Side-chain requirements of an antibody Fv designed against ribosomal protein bS16

The starting design is an antibody Fv modelled against the helices and C-terminal tail of small ribosomal subunit protein bS16 from Acidobacteriota. All structures and outcomes here are computed rather than measured, and real binding may differ.

Target sequence: MLSIRLARNGAKKRPFYHIVVSENDRIPTGRAIEILGFVNPIATNGETVRIDGEKAKAWIAKGAQPSKTVLELFKKNAIL

Starting design: VH: QVQLQQPGAELVKPGASVRLSCKASGYTDTDYHFYWVRQRPGQGLQSIGGIYLSNGAANFNERFKTKATLTVDKSSSIAYLQLNSLTSEDSAVYYCTRRQFGPREDYLDYWGQGTLVTVSA VL: DIQMTQTTSSLSASLGDRVTISCRASQDIYGFLNWYQQKPDGTVKLLIYYASKLSSGVSSRFSGSGSGTDYSLTIKNLEQEDIATYFCQQILSRPWTFGGGTKLEIK

Co-folded model of the target and the binder:
Amino acid sequence: MLSIRLARNGAKKRPFYHIVVSENDRIPTGRAIEILGFVNPIATNGETVRIDGEKAKAWIAKGAQPSKTVLELFKKNAIL
Amino acid sequence: QVQLQQPGAELVKPGASVRLSCKASGYTDTDYHFYWVRQRPGQGLQSIGGIYLSNGAANFNERFKTKATLTVDKSSSIAYLQLNSLTSEDSAVYYCTRRQFGPREDYLDYWGQGTLVTVSA
Amino acid sequence: DIQMTQTTSSLSASLGDRVTISCRASQDIYGFLNWYQQKPDGTVKLLIYYASKLSSGVSSRFSGSGSGTDYSLTIKNLEQEDIATYFCQQILSRPWTFGGGTKLEIK
Repeated sequence: MLSIRLARNGAKKRPFYHIVVSENDRIPTGRAIEILGFVNPIATNGETVRIDGEKAKAWIAKGAQPSKTVLELFKKNAIL
Repeated sequence: QVQLQQPGAELVKPGASVRLSCKASGYTDTDYHFYWVRQRPGQGLQSIGGIYLSNGAANFNERFKTKATLTVDKSSSIAYLQLNSLTSEDSAVYYCTRRQFGPREDYLDYWGQGTLVTVSA
Repeated sequence: DIQMTQTTSSLSASLGDRVTISCRASQDIYGFLNWYQQKPDGTVKLLIYYASKLSSGVSSRFSGSGSGTDYSLTIKNLEQEDIATYFCQQILSRPWTFGGGTKLEIK
């Protein structure tokens, strides 16, 4: 039921994502339970990825399931 | 199966630097997460940090940010821990380990034999 | 940093005994706790991960339990090969920290 996934924010050709804890339902833009961080793929002078690893692990312990994409972000960015 | 090969000992003078090696073998994937832990004589274990073989992404204990540097050689599957400005407080066994990562499977499952670093005048 | 405390630094027991080694975290670590065995020759082995999961190839004489801030490692039917120092480790928050260790001796 609980998941950790990317939620797209941002405009037209300016992608920006939040890393969110949400109910695993059919409403992809449904309200997040908590925001853990962000992915800004077009960042030039700031962080491209920020993740609160401690909060992520706490939610995983409560049964949240990270998507494959989120797991790859954790690994690729040495966050956890 | 998985093996982490470290030199047994290094004797160094105060103020010098040393680079400790750790060669991974027995693994079929190229993506390997090395993690370094030290143990001073008669004391417990202290995390230094880790590094991914595939892309050199690293994270380490801020306590070691000026003392230590982590690097990898992807082609030979070797991780390196460089220690700078050595003092007697740096005399310890330095273990190289493999970190296994998953949502609930985050642990150090293979350990090298450790390298004994002795800093002596 | 999260502090990990093993208040018993040394423990003496007899062959065949059941022993329990305690580990306390300075905050809730949500089960993100591992146990390691360090033999007298310095060899280190993962025993338990995620508080209670037995690592591959580890004897079922070892078990882990606990939640929140309080965790324990239990060794039943103590054998000579269990002479070692046992360390807990939290992996909730960096830097990952270890307990001070509990040295087990057979009398």

Binder residues carry H: or L: for the heavy or light chain, each numbered sequentially, and unprefixed residues belong to the target. The light chain lies along the helix bearing Glu54, Lys57 and Ala61, while CDR-H3 reaches from that helix to Leu71, Phe74 and Leu80. The other heavy-chain loops meet Lys75, Lys76 and Ala78. Each mutant is made from, and compared with, the best design so far.

From what the model says, H:p.Arg104Trp + L:p.Ile91Tyr likely diminishes binding greatly. In the starting design, H:Arg104 hydrogen-bonds to the backbone of Ile60 and Ala61, and the backbone of L:Ile91 bonds to Lys57. Tryptophan may be unable to reproduce arginine's bonds at this helix end, but the mutant cannot be placed reliably, and either swap could be responsible.

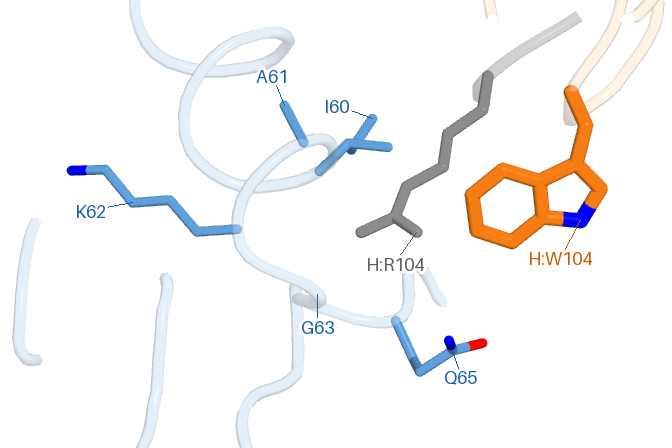
H:p.Arg104Trp beside Ile60, Ala61 and Gly63, with the old side chain gray, the new one orange and target residues blue. Here and below, any dashes link polar atoms that lie close in one sampled model; a bond that most other predictions lack is treated as absent in the text.

According to the prediction, H:p.Asn59Gln + L:p.Ser93Glu makes the binder worse at holding the target. L:Ser93 originally hydrogen-bonds to Glu54, so a glutamate here would probably be repelled. The Fv adopts another pose, with L:Glu93 against Ile33 and Trp59, while H:Gln59 exchanges a marginal contact with Ala78 for one with Ile35.

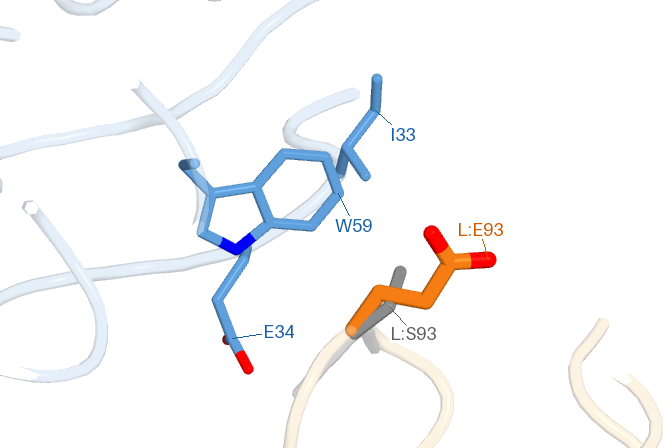
L:p.Ser93Glu in overlaid binders, with Ile33, Glu34 and Trp59.

If H:p.Arg99Trp + H:p.Pro103Arg goes ahead, the best design so far is expected to remain much the better binder. H:Arg99 bonds to the Leu80 backbone despite lying near the like-charged Lys57, and H:Pro103 rests on Leu71. The mutant has no dependable pose, perhaps because that bond is forfeited or because a long, charged arginine ill suits a compact nonpolar contact.

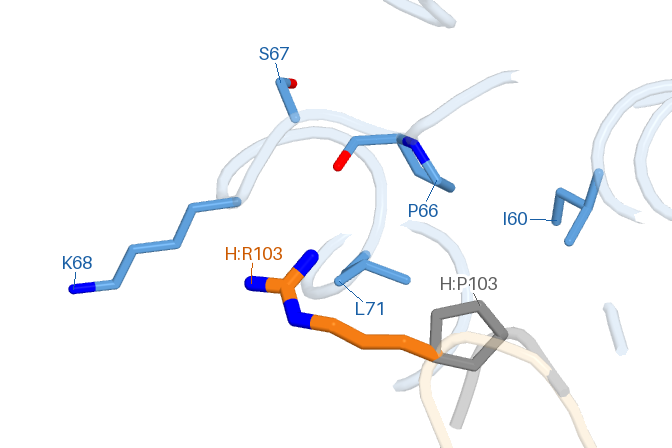
H:p.Pro103Arg overlaid on the earlier pose, near Ile60, Lys68 and Leu71.

The model indicates that H:p.Tyr107Lys + L:p.Phe32Trp likely enhances binding. L:Phe32 lies against Lys57 and Ala61, whereas L:Trp32 lies against Lys57 and Ile60 and adds a hydrogen bond to the Lys57 backbone. The indole ring supplies a donor that phenylalanine lacks, which plausibly helps, although the swaps are not tested apart. Neither residue at H:107 makes a stable contact, and H:Asp31 loses its salt bridge to Lys75. Both swaps are carried forward.

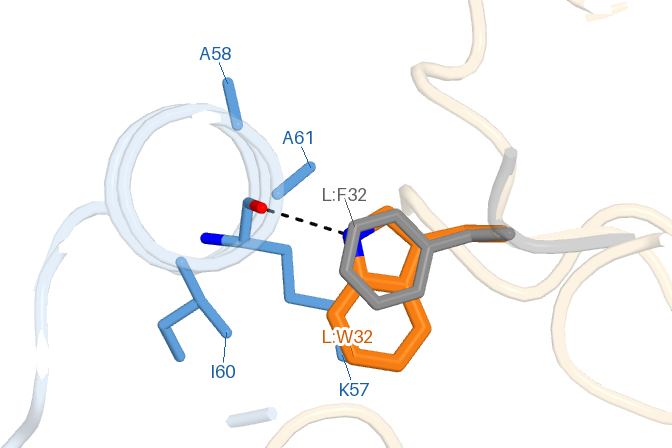
L:p.Phe32Trp with Lys57, Ala58, Ile60 and Ala61.

By the prediction, H:p.Tyr52Glu + L:p.Gly31Lys makes the binder better at holding the target. H:Tyr52 bonds to the Lys75 backbone and touches Lys75, Lys76 and Ala78, while H:Glu52 touches only Lys76. L:Arg94 gains a bond to the Ala78 backbone, and H:Asn55 loses its bond to that of Lys76. A negative charge may suit this lysine-rich patch, though no salt bridge appears. L:Lys31, like the glycine before it, has no lasting contact but could act indirectly. Both swaps are kept.

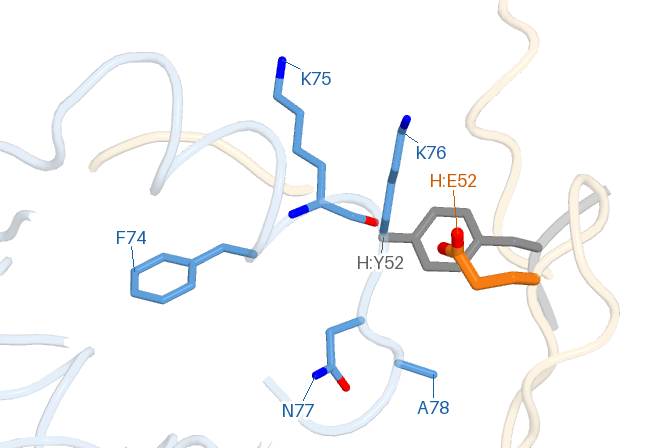
H:p.Tyr52Glu with Lys75, Lys76 and Ala78.

If H:p.Phe101Leu + L:p.Ile91Thr is introduced, the best design so far is predicted to stay far ahead. H:Phe101 covers Phe74, Lys75 and Leu80, a surface that the smaller leucine may fail to span. The pose shifts, leaving H:Leu101 grazing Lys62, moving the backbone bond of L:91 from Lys57 to Lys62, and parting H:Glu52 from Lys76.

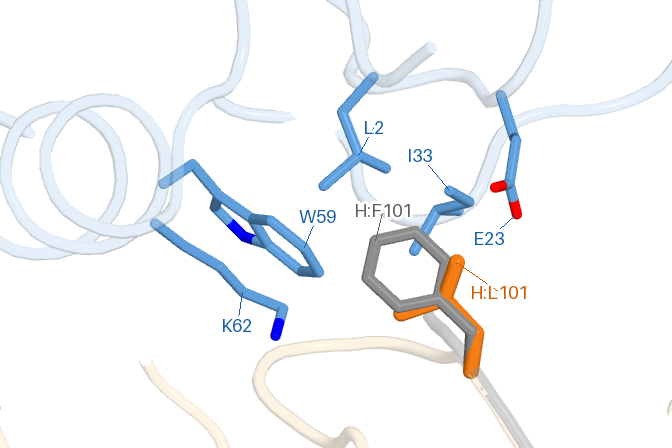
H:p.Phe101Leu in overlaid binders, with Ile33, Trp59 and Lys62.

From what the model says, H:p.Glu52Tyr + L:p.Pro95Asp likely diminishes binding. The restored tyrosine touches Lys75 as well as Lys76, and H:Asn59 settles against Ala78. However, the bonds from L:Ser93 to Glu54 and from L:Arg94 to the Ala78 backbone disappear. L:95 has no consistent target contact in either form, so the proline may serve to shape CDR-L3 for its neighbours, though losing the charge at H:52 could also matter.

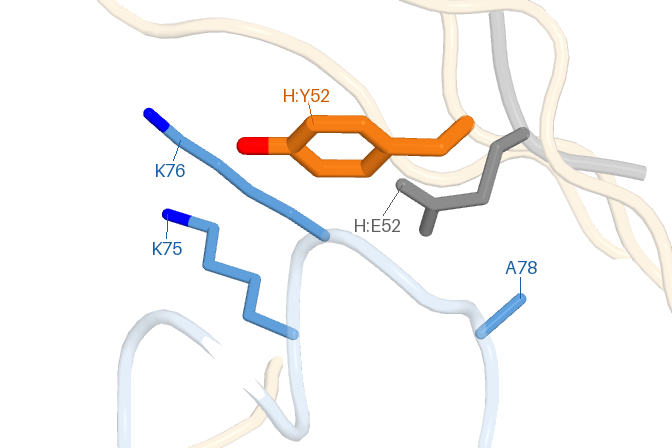
H:p.Glu52Tyr with Lys75, Lys76 and Ala78.

According to the prediction, H:p.Phe101Tyr + L:p.Ser93Asp makes the binder much worse at holding the target. H:Tyr101 bonds to the Lys75 backbone and touches Ala78 and Leu80, but leaves Phe74. L:Asp93 replaces a hydrogen bond to Glu54 with a nearby like charge. As the pose shifts, H:Arg99 and H:Arg104 lose their bonds to Leu80 and Ala61 respectively, and H:Glu52 leaves Lys76. Both charge repulsion and a hydroxyl in a nonpolar patch are plausible causes.

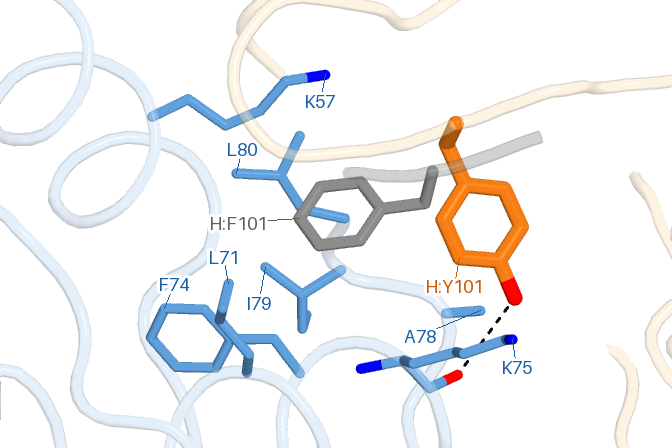
H:p.Phe101Tyr with Phe74, Lys75, Ala78 and Leu80.

Should H:p.Ala57Lys + H:p.Phe101Leu go ahead, the best design so far is expected to remain the better binder by a wide margin. The Fv docks differently: H:Leu101 merely brushes Asp52, having left Phe74, Lys75 and Leu80, and H:Lys57 lacks even alanine's faint contact with Ala78. Leucine at H:101 again accompanies displacement, which suggests that the aromatic ring anchors the pose.

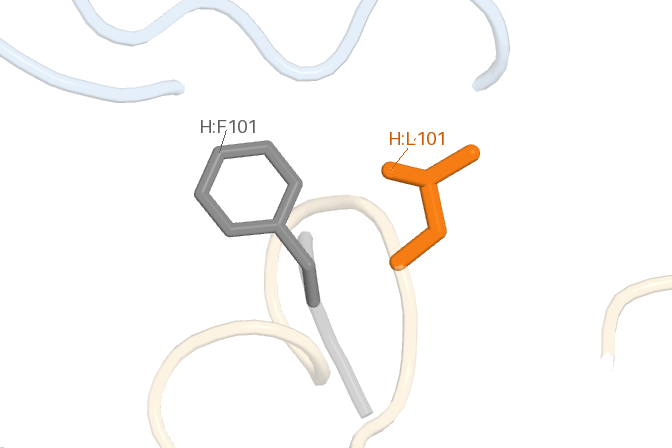
H:p.Phe101Leu in overlaid binders.

The model suggests that H:p.Asp31Ser + L:p.Leu92Glu likely diminishes binding sharply. H:Asp31 no longer has a stable contact to lose, whereas L:Leu92 lies against Glu54 and Lys57. A carboxylate beside Glu54 is therefore the likelier cause, but the mutant yields no trustworthy pose in which to check this.

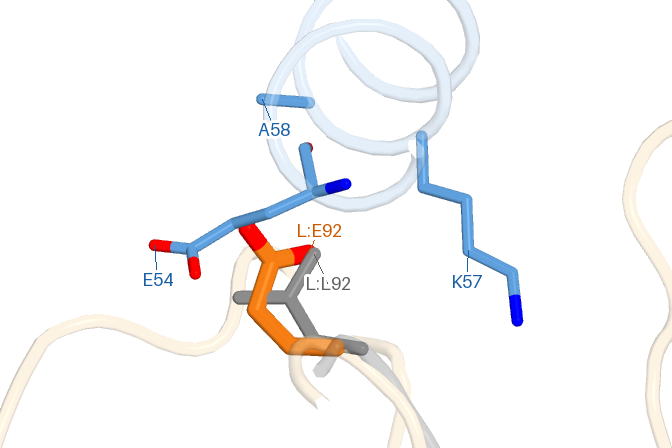
L:p.Leu92Glu overlaid on the earlier pose, near Glu54, Lys57 and Ala58.

In the prediction, H:p.Glu52Tyr + L:p.Ile91Thr leaves the binder worse at holding the target. L:Thr91 preserves the bond to Lys57, which is made by the binder's backbone. H:Tyr52 keeps Lys76 and adds packing and a backbone bond at Lys75, while H:Asn59 gains Ala78. These added contacts do not explain the decline, which may reflect the lost negative charge or the lost bulk of isoleucine.

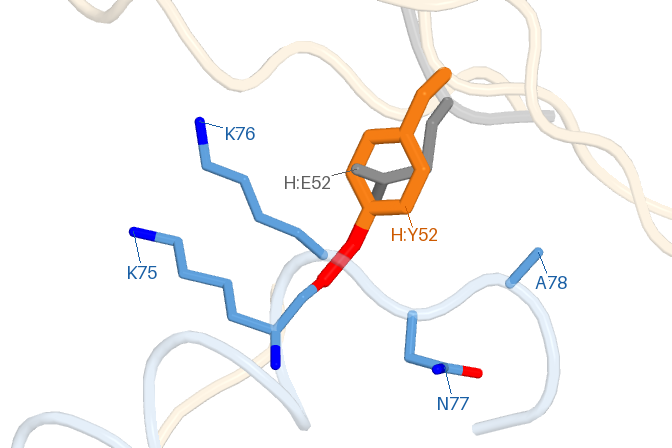
H:p.Glu52Tyr with Lys75, Lys76, Asn77 and Ala78.

If H:p.Glu52Tyr + L:p.Trp32Phe is made, the best design so far is predicted to remain the better binder. H:Tyr52 now rests on Ala78 instead of Lys76. L:Phe32 still touches Lys57 but gives up the backbone bond and Ile60, and H:Asp106 stops packing against Lys57, although H:Arg104 gains packing on Ala61. The result fits a preference for glutamate and tryptophan without separating their contributions.

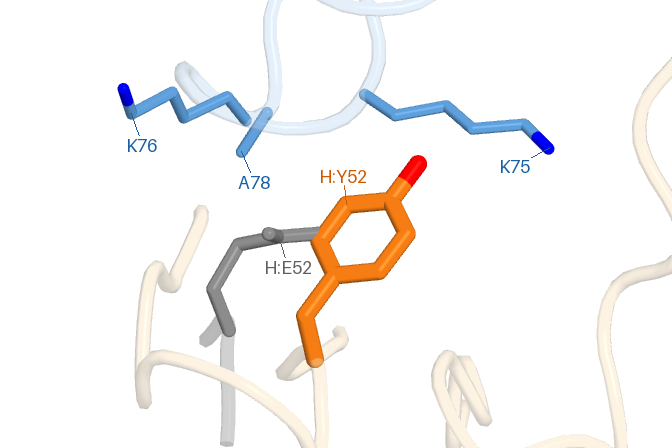
H:p.Glu52Tyr beside Lys75, Lys76 and Ala78.

From what the model says, H:p.Phe101Tyr + L:p.Tyr30His likely diminishes binding greatly. The Fv takes a different pose, in which H:Tyr101 has no settled partner and L:His30 trades Ala58 for packing on Phe16 and a backbone bond to His18. Tyrosine at H:101 again fares poorly, hinting that even an added hydroxyl is unwelcome, although the loss of L:Tyr30 may contribute.

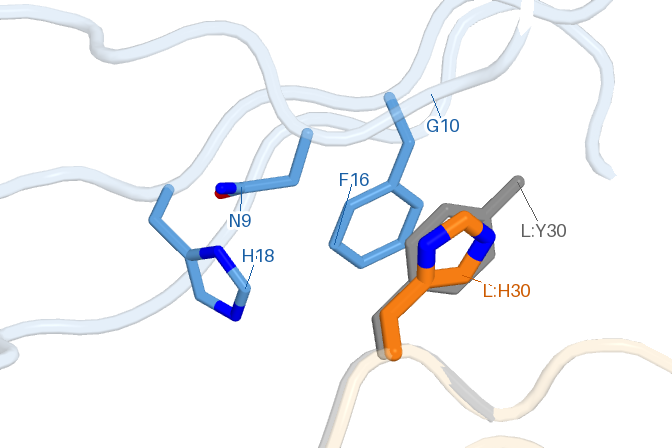
L:p.Tyr30His in overlaid binders, with Phe16 and His18.

According to the prediction, L:p.Tyr50Arg + L:p.Arg94Tyr makes the binder far worse at holding the target. L:Arg94 bonds to the backbone of Ala78 and Ile79 and lies against Ile79, and tyrosine retains none of this. H:Arg99 moves its bond from Leu80 to Ala78, H:Arg104 loses its bond to Ile60, and H:Glu52 leaves Lys76. Since L:50 only skims Ala61 either way, the lost grip on the tail is the more probable cause.

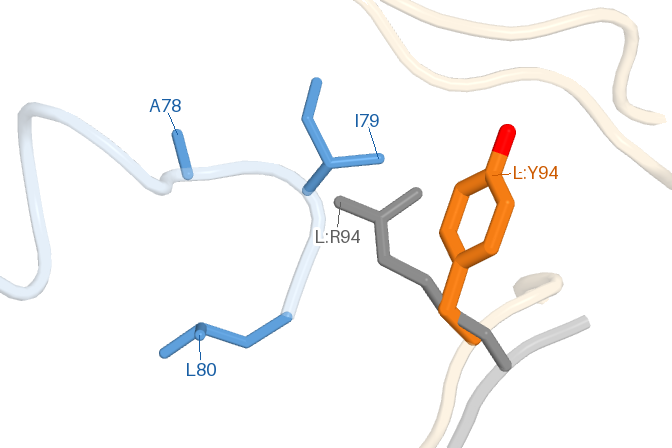
L:p.Arg94Tyr with Ala78, Ile79 and Leu80.

If H:p.Arg104Gln + L:p.Tyr50Ile goes ahead, the best design so far is expected to keep a large advantage. No reliable complex emerges. L:Tyr50 has little contact to surrender, which points to H:Arg104 and its bonds to Ile60 and Ala61. Glutamine can donate hydrogen bonds, but it lacks the reach and positive charge that suit the exposed carbonyls at a helix end.

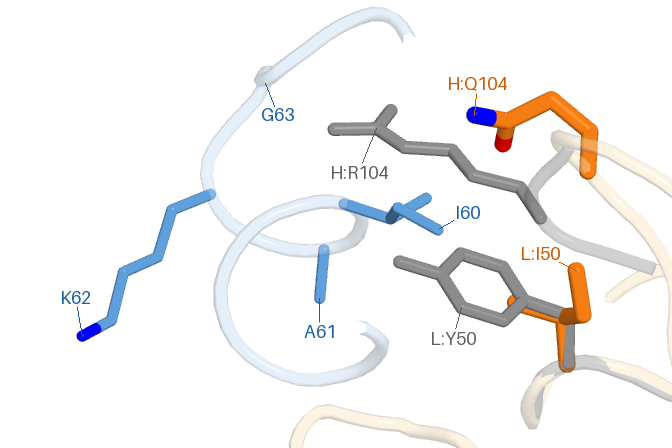
H:p.Arg104Gln + L:p.Tyr50Ile overlaid on the earlier pose, near Ile60, Ala61 and Lys62.

The model indicates that L:p.Tyr30Lys + L:p.Arg94Asn likely diminishes binding severely. The swaps remove the ring that rests on Ala58 and the arginine that holds Ala78 and Ile79. Asparagine is probably too short to reach the tail, but the mutant's placement is too uncertain to apportion the loss.

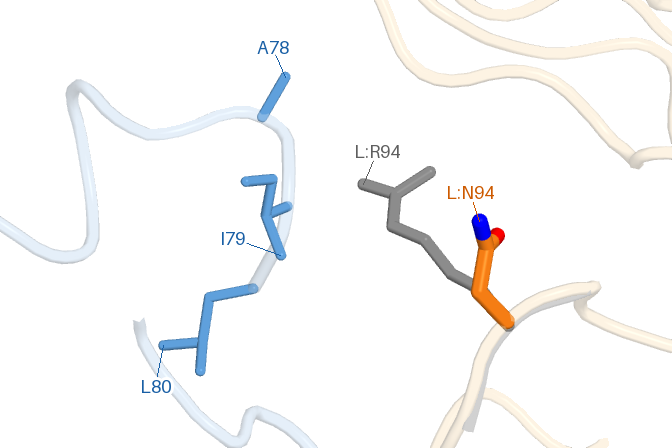
L:p.Arg94Asn overlaid on the earlier pose, near Ala78, Ile79 and Leu80.

By the prediction, H:p.Arg104Asn + L:p.Ser93Tyr makes the binder much worse at holding the target. Again there is no credible pose. Asparagine may fall short of the Ile60 and Ala61 backbone, while a bulky tyrosine may crowd the site where serine bonds to Glu54.

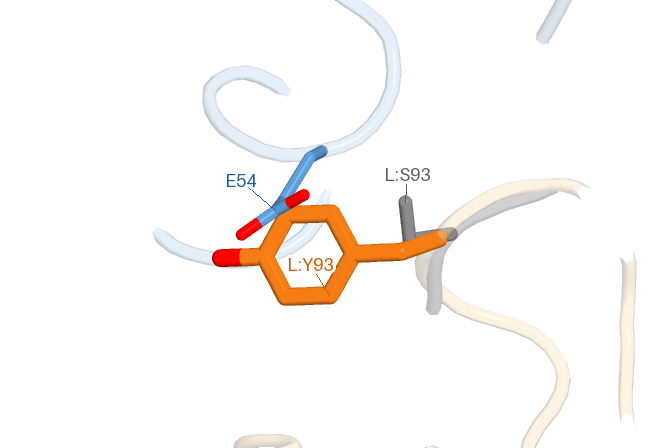
L:p.Ser93Tyr overlaid on the earlier pose, near Glu54.

If H:p.Pro103Ala + L:p.Ile91Thr is introduced, the best design so far is predicted to remain much the better binder. H:Ala103 only grazes Ile60 and Leu71, where proline sits against Leu71, and H:Arg104 loses its bond to Ala61. L:Thr91 keeps its backbone bond to Lys57 and costs less when paired with H:p.Glu52Tyr. This suggests that the rigid proline both supplies packing and positions the neighbouring arginine.

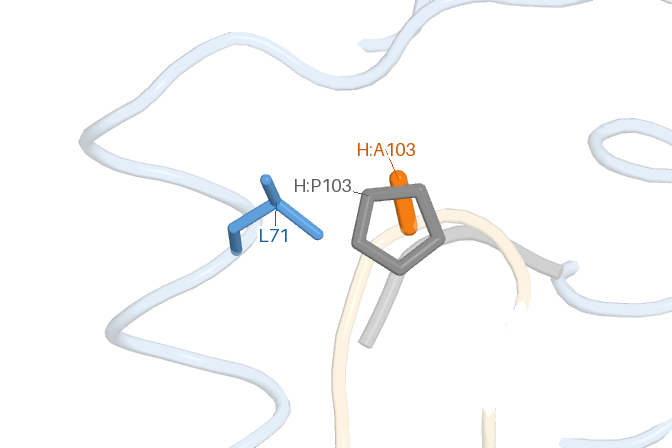
H:p.Pro103Ala with Leu71.

The best design overall carries H:p.Tyr52Glu + H:p.Tyr107Lys + L:p.Gly31Lys + L:p.Phe32Trp. It is predicted to bind far better than the starting design, and its interface is modelled with moderate confidence.

Final design: VH: QVQLQQPGAELVKPGASVRLSCKASGYTDTDYHFYWVRQRPGQGLQSIGGIELSNGAANFNERFKTKATLTVDKSSSIAYLQLNSLTSEDSAVYYCTRRQFGPREDKLDYWGQGTLVTVSA VL: DIQMTQTTSSLSASLGDRVTISCRASQDIYKWLNWYQQKPDGTVKLLIYYASKLSSGVSSRFSGSGSGTDYSLTIKNLEQEDIATYFCQQILSRPWTFGGGTKLEIK

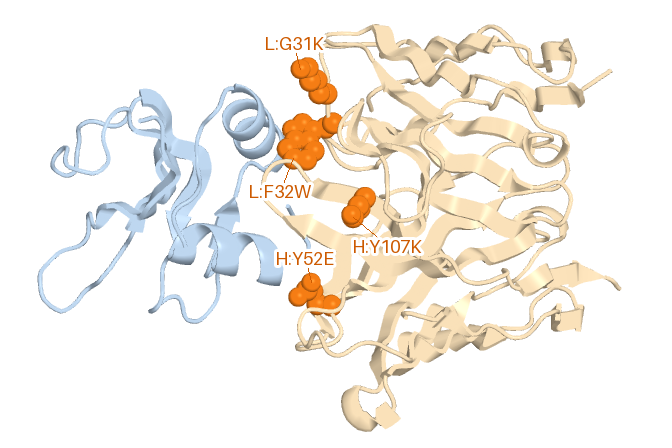
The final complex, with the target pale blue, the binder pale orange and side chains that differ from the start as orange spheres.

Because the swaps come in pairs, the preferences of individual positions remain inferences. The predictions favor long, positively charged hydrogen-bond donors facing the target's exposed backbone: H:Arg104 at Ile60 and Ala61, and L:Arg94 and H:Arg99 along the tail from Ala78 to Leu80. Between these sites they favor nonpolar rings, with H:Phe101 on Phe74 and Leu80 and H:Pro103 on Leu71. Lys57 appears well served by tryptophan at L:32, a salt bridge from H:Asp106 and the backbone of L:91. Glutamate is preferred to tyrosine at H:52 beside Lys76, whereas Glu54 is best met by neutral residues such as L:Leu92 and the small, polar L:Ser93.

The predictions disfavor acidic residues at L:92 and L:93, shorter or aromatic replacements for the backbone-binding arginines, leucine or tyrosine at H:101, and the loss of H:Pro103. Added contacts alone do not bring better predicted binding, which seems to depend more on matching the local charge while preserving these anchors.